# Substitutions in an antibody Fv against ribosomal protein bS6

The target is small ribosomal subunit protein bS6 from Haemophilus ducreyi: MRHYEIVFMVHPDQSEQVPAMIERYTASVTEAGGQVHRLEDWGRRQLAYPINKLHKAHYVLMNVEAPKSVIDELETNFRYNDAVLRNLIVHTKAAVKEASLMAKAKESKTTEVVAEVESKEASE

The starting Fv is: VH: QVQLVQSGAEVKKPGASVKVSCKGSGYFDPDDDIHWVRQAPGQRLEWIGEIDPEDGEAKYNQKFKGRVTLTVDISASTAYMELSSLRSEDTAVYYCARLDYDDETDTLYAIWGQGTLVTVSS VL: DVVMTQSPLSLPVTPGEPASISCRSSQSLSSPLGDNALNWYLQKPGQSPQLLIYGASNRASGVPDRFSGSGSGTDFTLKISRVEAEDVGVYYCMQSLFISPTFGQGTKVEIK

Computed backbone of the complex, before any changes:
Amino acid sequence: MRHYEIVFMVHPDQSEQVPAMIERYTASVTEAGGQVHRLEDWGRRQLAYPINKLHKAHYVLMNVEAPKSVIDELETNFRYNDAVLRNLIVHTKAAVKEASLMAKAKESKTTEVVAEVESKEASE
Amino acid sequence: QVQLVQSGAEVKKPGASVKVSCKGSGYFDPDDDIHWVRQAPGQRLEWIGEIDPEDGEAKYNQKFKGRVTLTVDISASTAYMELSSLRSEDTAVYYCARLDYDDETDTLYAIWGQGTLVTVSS
Amino acid sequence: DVVMTQSPLSLPVTPGEPASISCRSSQSLSSPLGDNALNWYLQKPGQSPQLLIYGASNRASGVPDRFSGSGSGTDFTLKISRVEAEDVGVYYCMQSLFISPTFGQGTKVEIK
């Protein structure tokens, strides 16, 4: 068992399939005796640059503990699934359970907005 | 090529509302968000929110908490921003913008409306 | 919100000379796939903003190759290899990684 961080991007027109994909991928990990330590569904987001002429994609982040055979299977599934635009699988040294910067940014947004407004005088 | 043409300047009293329109000269791609940004005199640009034309779902800067409403009429190729409970601090130029894709160069470009001056004074 | 800090805030330049503008973010702008969600805009006098650079280093359509962007994480740079008179205006960096994009203070570039 090793720790992995998995990011995959789904075609925005296929966003409705993402819950089922997550369920299947999560099941593949747990049925092999692994664990999902973090799962974040970021929804459809504007891309930093176009991919296949698309400006949006549905992002999913997973941190898993799984056998390499499960990771190889997921990689193959991503490669052959036309709905998956891109993916990245990175080996990590330990479990990651803390919310990502993307999730924390939503939580900390209120705090920083208040501080920025006070320093700028008033909102316009 | 698509252009964004905004409604004309507005003068409002505190407590009133303003509705700014942003009309595209061509097809609104339902996959491209429409953004709203403002710029008060002498200040930096400030993001207000965005709306997804496909499903009408909007995301907002929490600074405006419940005072802003974004809508889109796809059949009219027009987006709208309504800002209520106006304050003098809301005096700014309001812009709509979207990204578009240039097939020939495989690159992005931005389309901005010309801006709408909203003045809030007593 | 992610605070974007530009320097310098004012940049007088001589035509034909290079110019460089720095932008620093309070949080990393690296996307989950390693791309950087940092953009550069130019607002010429009396005009709407125009996109110059997206994804830290990609020139927008129609932008001259004298403009280039670099950097990653929290530190980013816009360079103009040879400033022309039409390049005057206020340059803004903008992060687009988080739900609420935020802009830098702006750098006013003017011919001295």

The modelled site on bS6 combines strand residues (V7, M9, R44, K56, R86), a loop spanning L47 to H55, and helical L101, M102 and A105. Numbering is sequential along each chain and follows no antibody scheme. All structures and binding outcomes here are computed, not measured.

## Light-chain L33→D

L33 sits in CDR-L1, with unknown contacts because the starting Fv has no reliable pose. Grafting on L33→D loosens the predicted grip, so it is dropped. The pose stays uncertain, leaving no contacts to explain why.

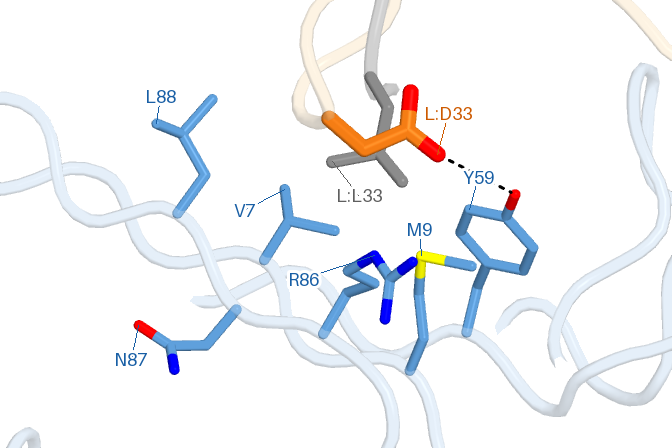
Light-chain L33→D near target V7, M9 and L88, with the old side chain gray, the new one orange and target residues blue. Each close-up shows one of several predicted models, with close polar atoms joined by dashes; the text counts only contacts that most of the models share.

## Light-chain L33→F

The same leucine now becomes phenylalanine. The prediction flags an affinity gain, making this the best design so far. A credible pose appears, with the ring against target V7, M9, R86, N87 and L88. This partly hydrophobic strand surface probably suits a broad ring better than leucine or a carboxylate.

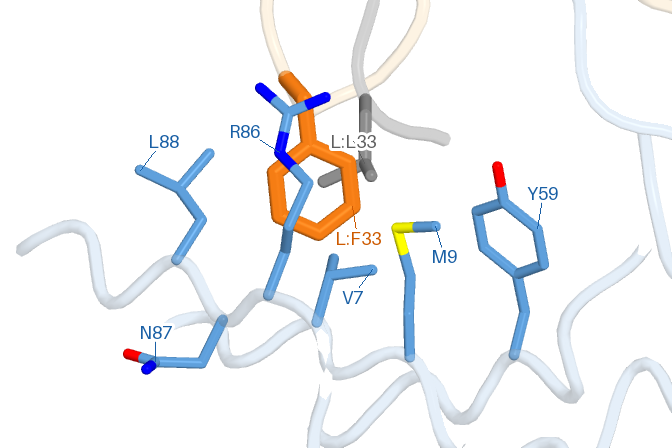
Light-chain L33→F near target V7, M9 and L88.

## Heavy-chain L99→H + light-chain F98→D

In CDR-H3, L99 grazes target Q46; in CDR-L3, F98 rests on target L101 and M102. If you make both substitutions, predicted binding falls sharply, so neither stays. The pose becomes unreliable. Placing a charge against hydrophobic helix residues is a plausible cause, though the histidine may contribute.

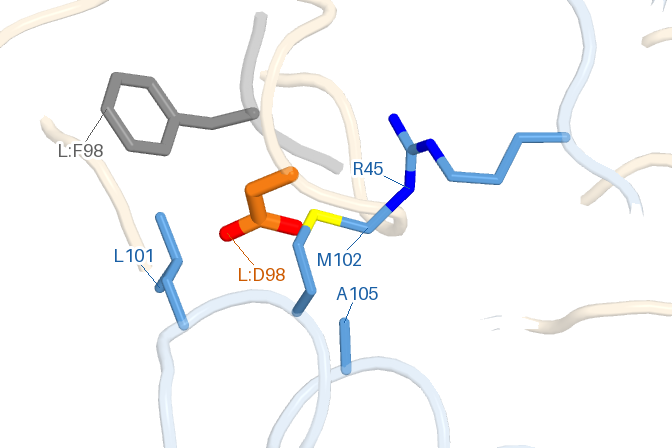
Light-chain F98→D near target L101 and M102.

## Heavy-chain E54→D

E54 in CDR-H2 forms a salt bridge with target R44. Shortening it leaves the modelled grip about the same, and glutamate stays. Aspartate keeps the bridge, so either acid seems adequate; new contacts elsewhere bring no clear benefit.

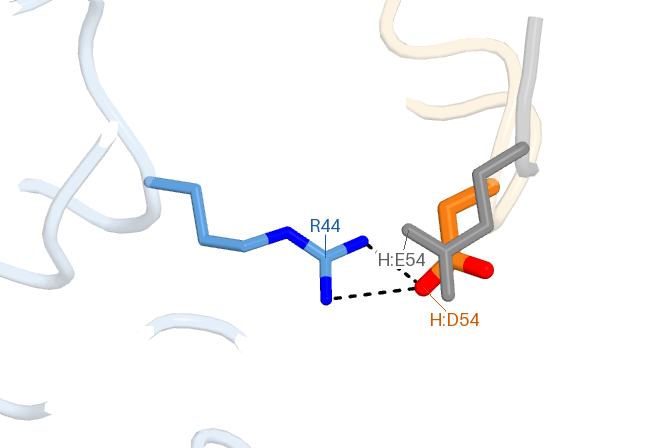
Heavy-chain E54→D beside target R44.

## Heavy-chain D33→E

D33 in CDR-H1 pairs with the charge of target K56. The flag on D33→E is a predicted affinity loss, and it is discarded. No dependable pose remains. Since charge is conserved, side-chain length probably matters here.

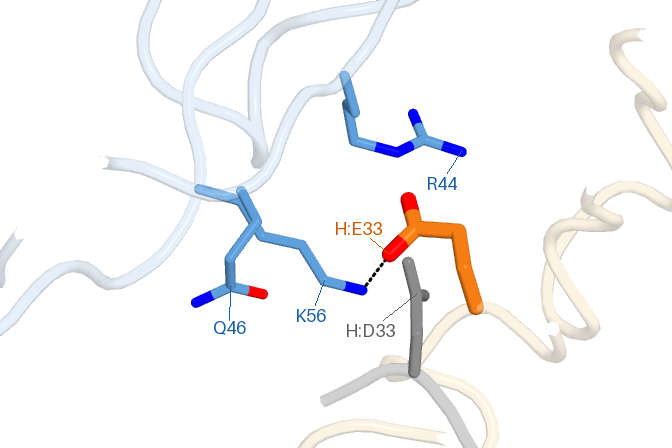
Heavy-chain D33→E near target R44, Q46 and K56.

## Light-chain S31→D

S31 in CDR-L1 has no consistent target contact. If you make it aspartate, computed binding goes up, and the substitution is kept. The aspartate only brushes target Y59, while light-chain L97 gains packing against target M102, so the benefit may be indirect.

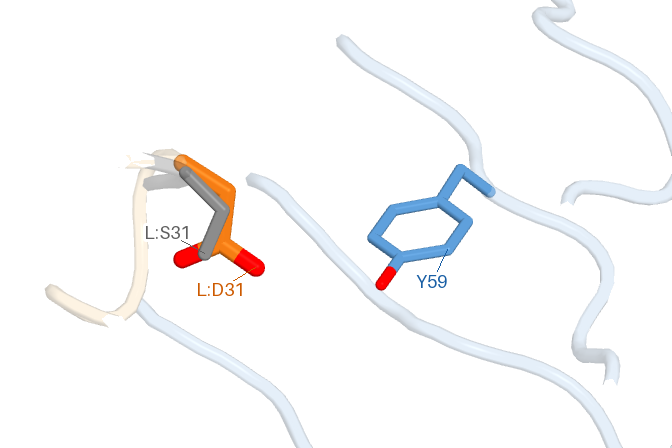
Light-chain S31→D near target Y59, with the old binder laid onto the new pose.

## Heavy-chain K59→Q + light-chain Y54→L + light-chain F98→L

K59 in CDR-H2 skims target R44, framework Y54 lies against target Y49 and P50, and F98 covers target L101 and M102. Grafting all three substitutions onto the best design so far weakens its predicted grip, so none is retained.

The glutamine reaches target K106, light-chain L54 meets target A48 instead, and light-chain L98 keeps only target L101. Light-chain L97 also loses its hold on target R45 and M102. Reduced aromatic packing may be responsible, but no substitution is isolated.

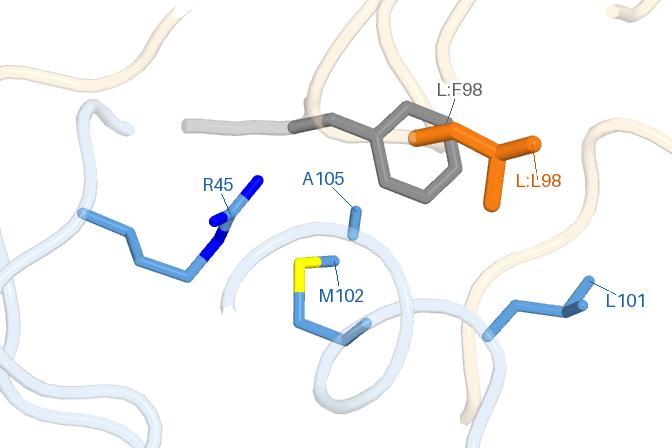
Light-chain F98→L near target R45, L101 and M102.

## Heavy-chain D32→S + light-chain N36→F

D32 in CDR-H1 hydrogen-bonds to target H55, and N36 in CDR-L1 grazes target A48. This pair is flagged for a predicted affinity loss and set aside. Serine loses the bond, phenylalanine adds no real packing, and the bridge from heavy-chain E54 to target R44 disappears. These polar losses may outweigh new salt bridges elsewhere.

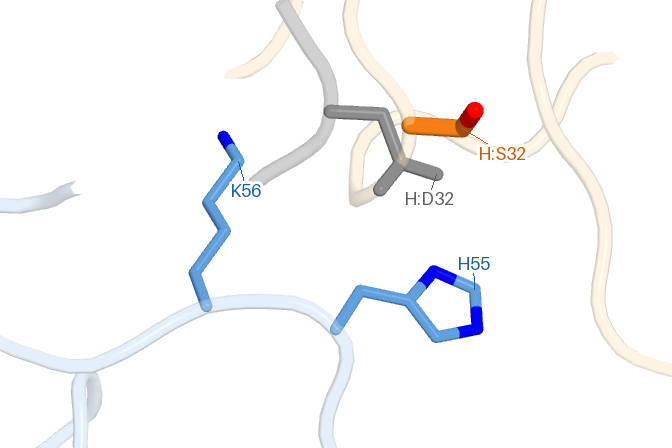
Heavy-chain D32→S near target H55 and K56.

## Light-chain D35→R

D35 in CDR-L1 packs against and hydrogen-bonds to target Y49, and forms a salt bridge with target R86. If you reverse its charge, expected binding roughly stays put, so aspartate remains. Arginine gives up the bridge but bonds to the backbone of target Y49 and contacts target I51, which may compensate.

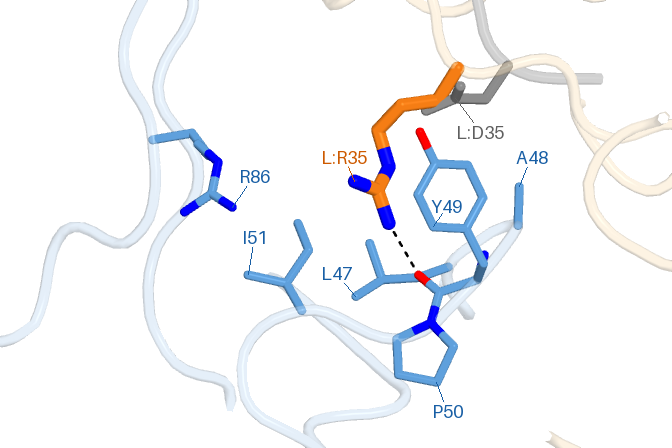
Light-chain D35→R near target Y49, I51 and R86.

## Heavy-chain E54→Y + light-chain N58→Y

E54 bridges to target R44, while N58 in CDR-L2 hardly reaches target Y49. Adding both tyrosines improves the modelled grip, and both carry forward. Heavy-chain Y54 lies against target S15 and R44 and hydrogen-bonds to target E16; light-chain Y58 rests on target Y49. Either ring, or both, could help by covering more surface.

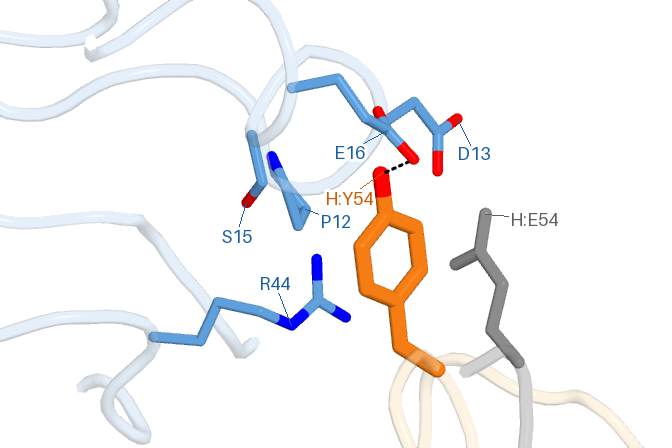
Heavy-chain E54→Y near target S15, E16 and R44.

## Light-chain D35→F

D35 still engages target Y49 and R86. The prediction flags phenylalanine here as an affinity loss, so it is dropped. The ring keeps the packing against target Y49 but offers neither hydrogen bond nor salt bridge. Given that arginine is tolerated, hydrogen bonding probably matters more than negative charge.

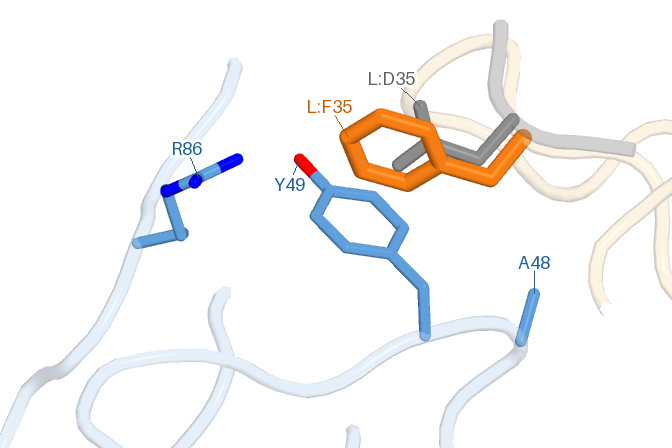
Light-chain D35→F near target Y49 and R86.

## Heavy-chain D103→E

D103 in CDR-H3 makes glancing contact with target K53. If you lengthen it, predicted binding hardly moves, and the candidate is not adopted. Glutamate is just as peripheral, which may explain the indifference.

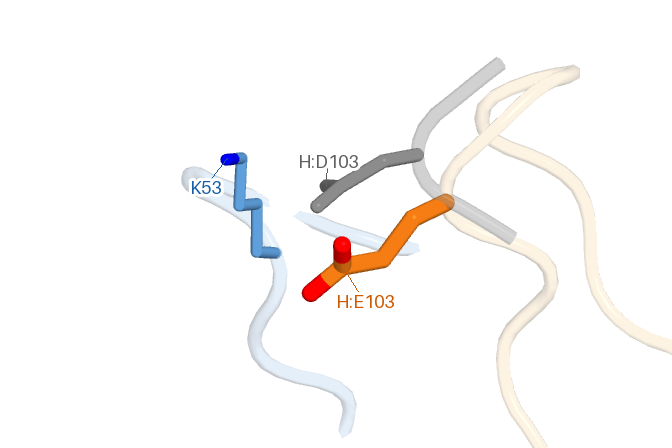
Heavy-chain D103→E beside target K53.

## Heavy-chain A58→T + heavy-chain L108→W + light-chain F98→Y

A58 in CDR-H2 has no stable contact, L108 in CDR-H3 meets target P50 and H55, and F98 sits on target L101 and M102. Grafting on the trio slightly tightens the predicted grip, so all three stay.

The pose shifts, and tryptophan spreads across target L47 through P50 and hydrogen-bonds to target H55. Tyrosine preserves the helix contacts, threonine brushes target K109, and heavy-chain D103 now bridges to target K53. Broader loop coverage is a plausible reason, though the credit belongs to the set.

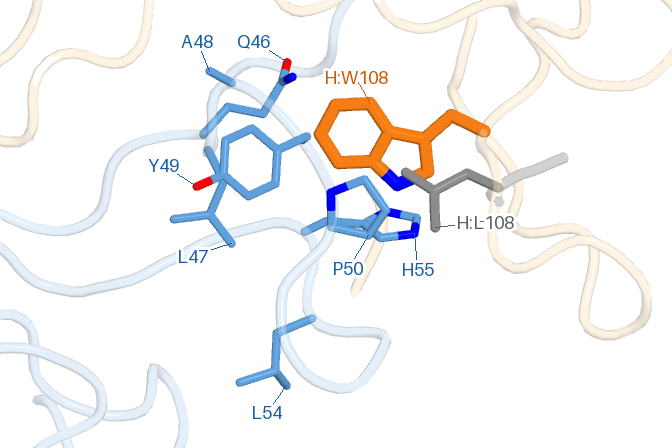
Heavy-chain L108→W near target L47, Y49, P50 and H55.

## Heavy-chain D55→H

D55 in CDR-H2 only skims target R44. The flag on D55→H is a predicted affinity gain, and it is kept. In another shifted pose, histidine packs against target R44 and hydrogen-bonds to target D13 and the backbone of target P12. Heavy-chain E57 gains a bridge to target R44 as heavy-chain Y54 leaves it, so the benefit may reflect the whole rearrangement.

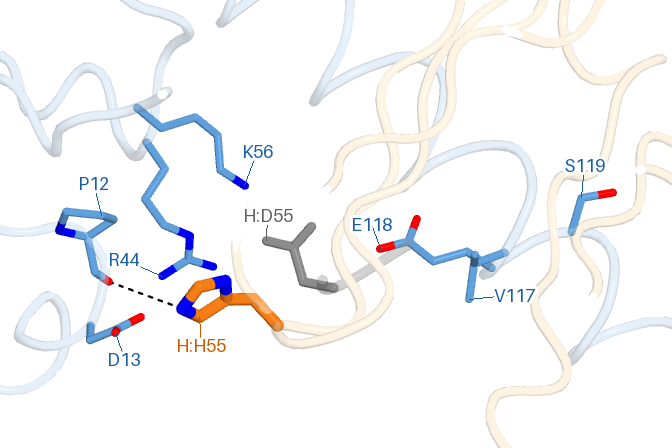
Heavy-chain D55→H near target P12, D13 and R44.

## Heavy-chain Y101→L + light-chain A37→F

Y101 in CDR-H3 contacts target P50 and K53, and A37 in CDR-L1 just reaches target A48. If you make both substitutions, computed binding rises slightly, and both are retained. Leucine keeps the tyrosine's partners, phenylalanine covers target L47 and A48, and heavy-chain D106 bridges to target K53. Heavy-chain H55 loses its bonds to target P12 and D13, perhaps limiting the gain.

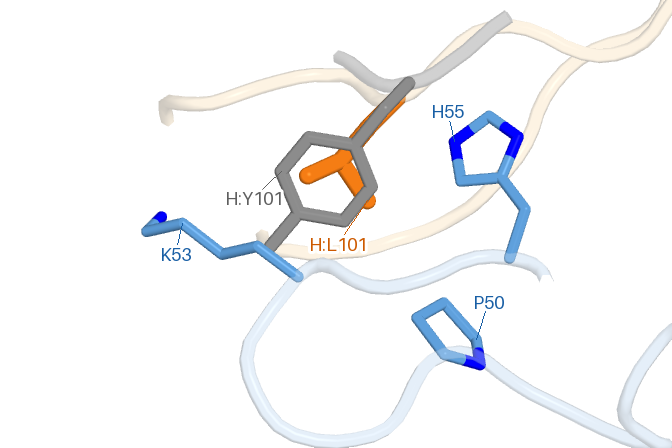
Heavy-chain Y101→L near target P50, K53 and H55.

## What bS6 wants from a binder

That candidate is the overall best, with a confidently modelled interface and far better predicted binding than the start: VH: QVQLVQSGAEVKKPGASVKVSCKGSGYFDPDDDIHWVRQAPGQRLEWIGEIDPYHGETKYNQKFKGRVTLTVDISASTAYMELSSLRSEDTAVYYCARLDLDDETDTWYAIWGQGTLVTVSS VL: DVVMTQSPLSLPVTPGEPASISCRSSQSLSDPFGDNFLNWYLQKPGQSPQLLIYGASYRASGVPDRFSGSGSGTDFTLKISRVEAEDVGVYYCMQSLYISPTFGQGTKVEIK

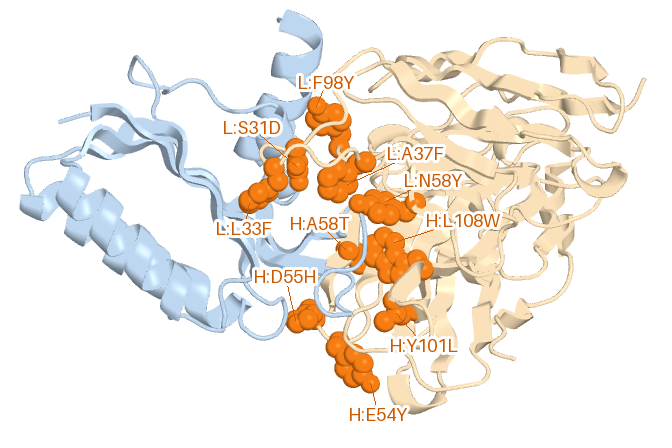
The final complex, with the target pale blue, the binder pale orange and side chains that differ from the start as orange spheres.

The predictions favor an aromatic anchor at light-chain 33, against target V7, M9 and L88. Single substitutions also support light-chain D31 and heavy-chain H55. Evidence from combined substitutions favors rings around target L47 to P50 (heavy-chain W108 and light-chain F37, Y54 and Y58), plus phenylalanine or tyrosine at light-chain 98 against the helix.

Heavy-chain acids supply much of the polar interface: D33 and D52 meet target K56, E57 meets target R44, D106 meets target K53, and D32 meets target H55. Light-chain 35 appears to need a side chain that can hydrogen-bond to target Y49.

The predictions disfavor aspartate at light-chain 33, a longer acid at heavy-chain 33 and phenylalanine at light-chain 35. Less certainly, they argue against removing the ring at light-chain 98 or the acid at heavy-chain 32.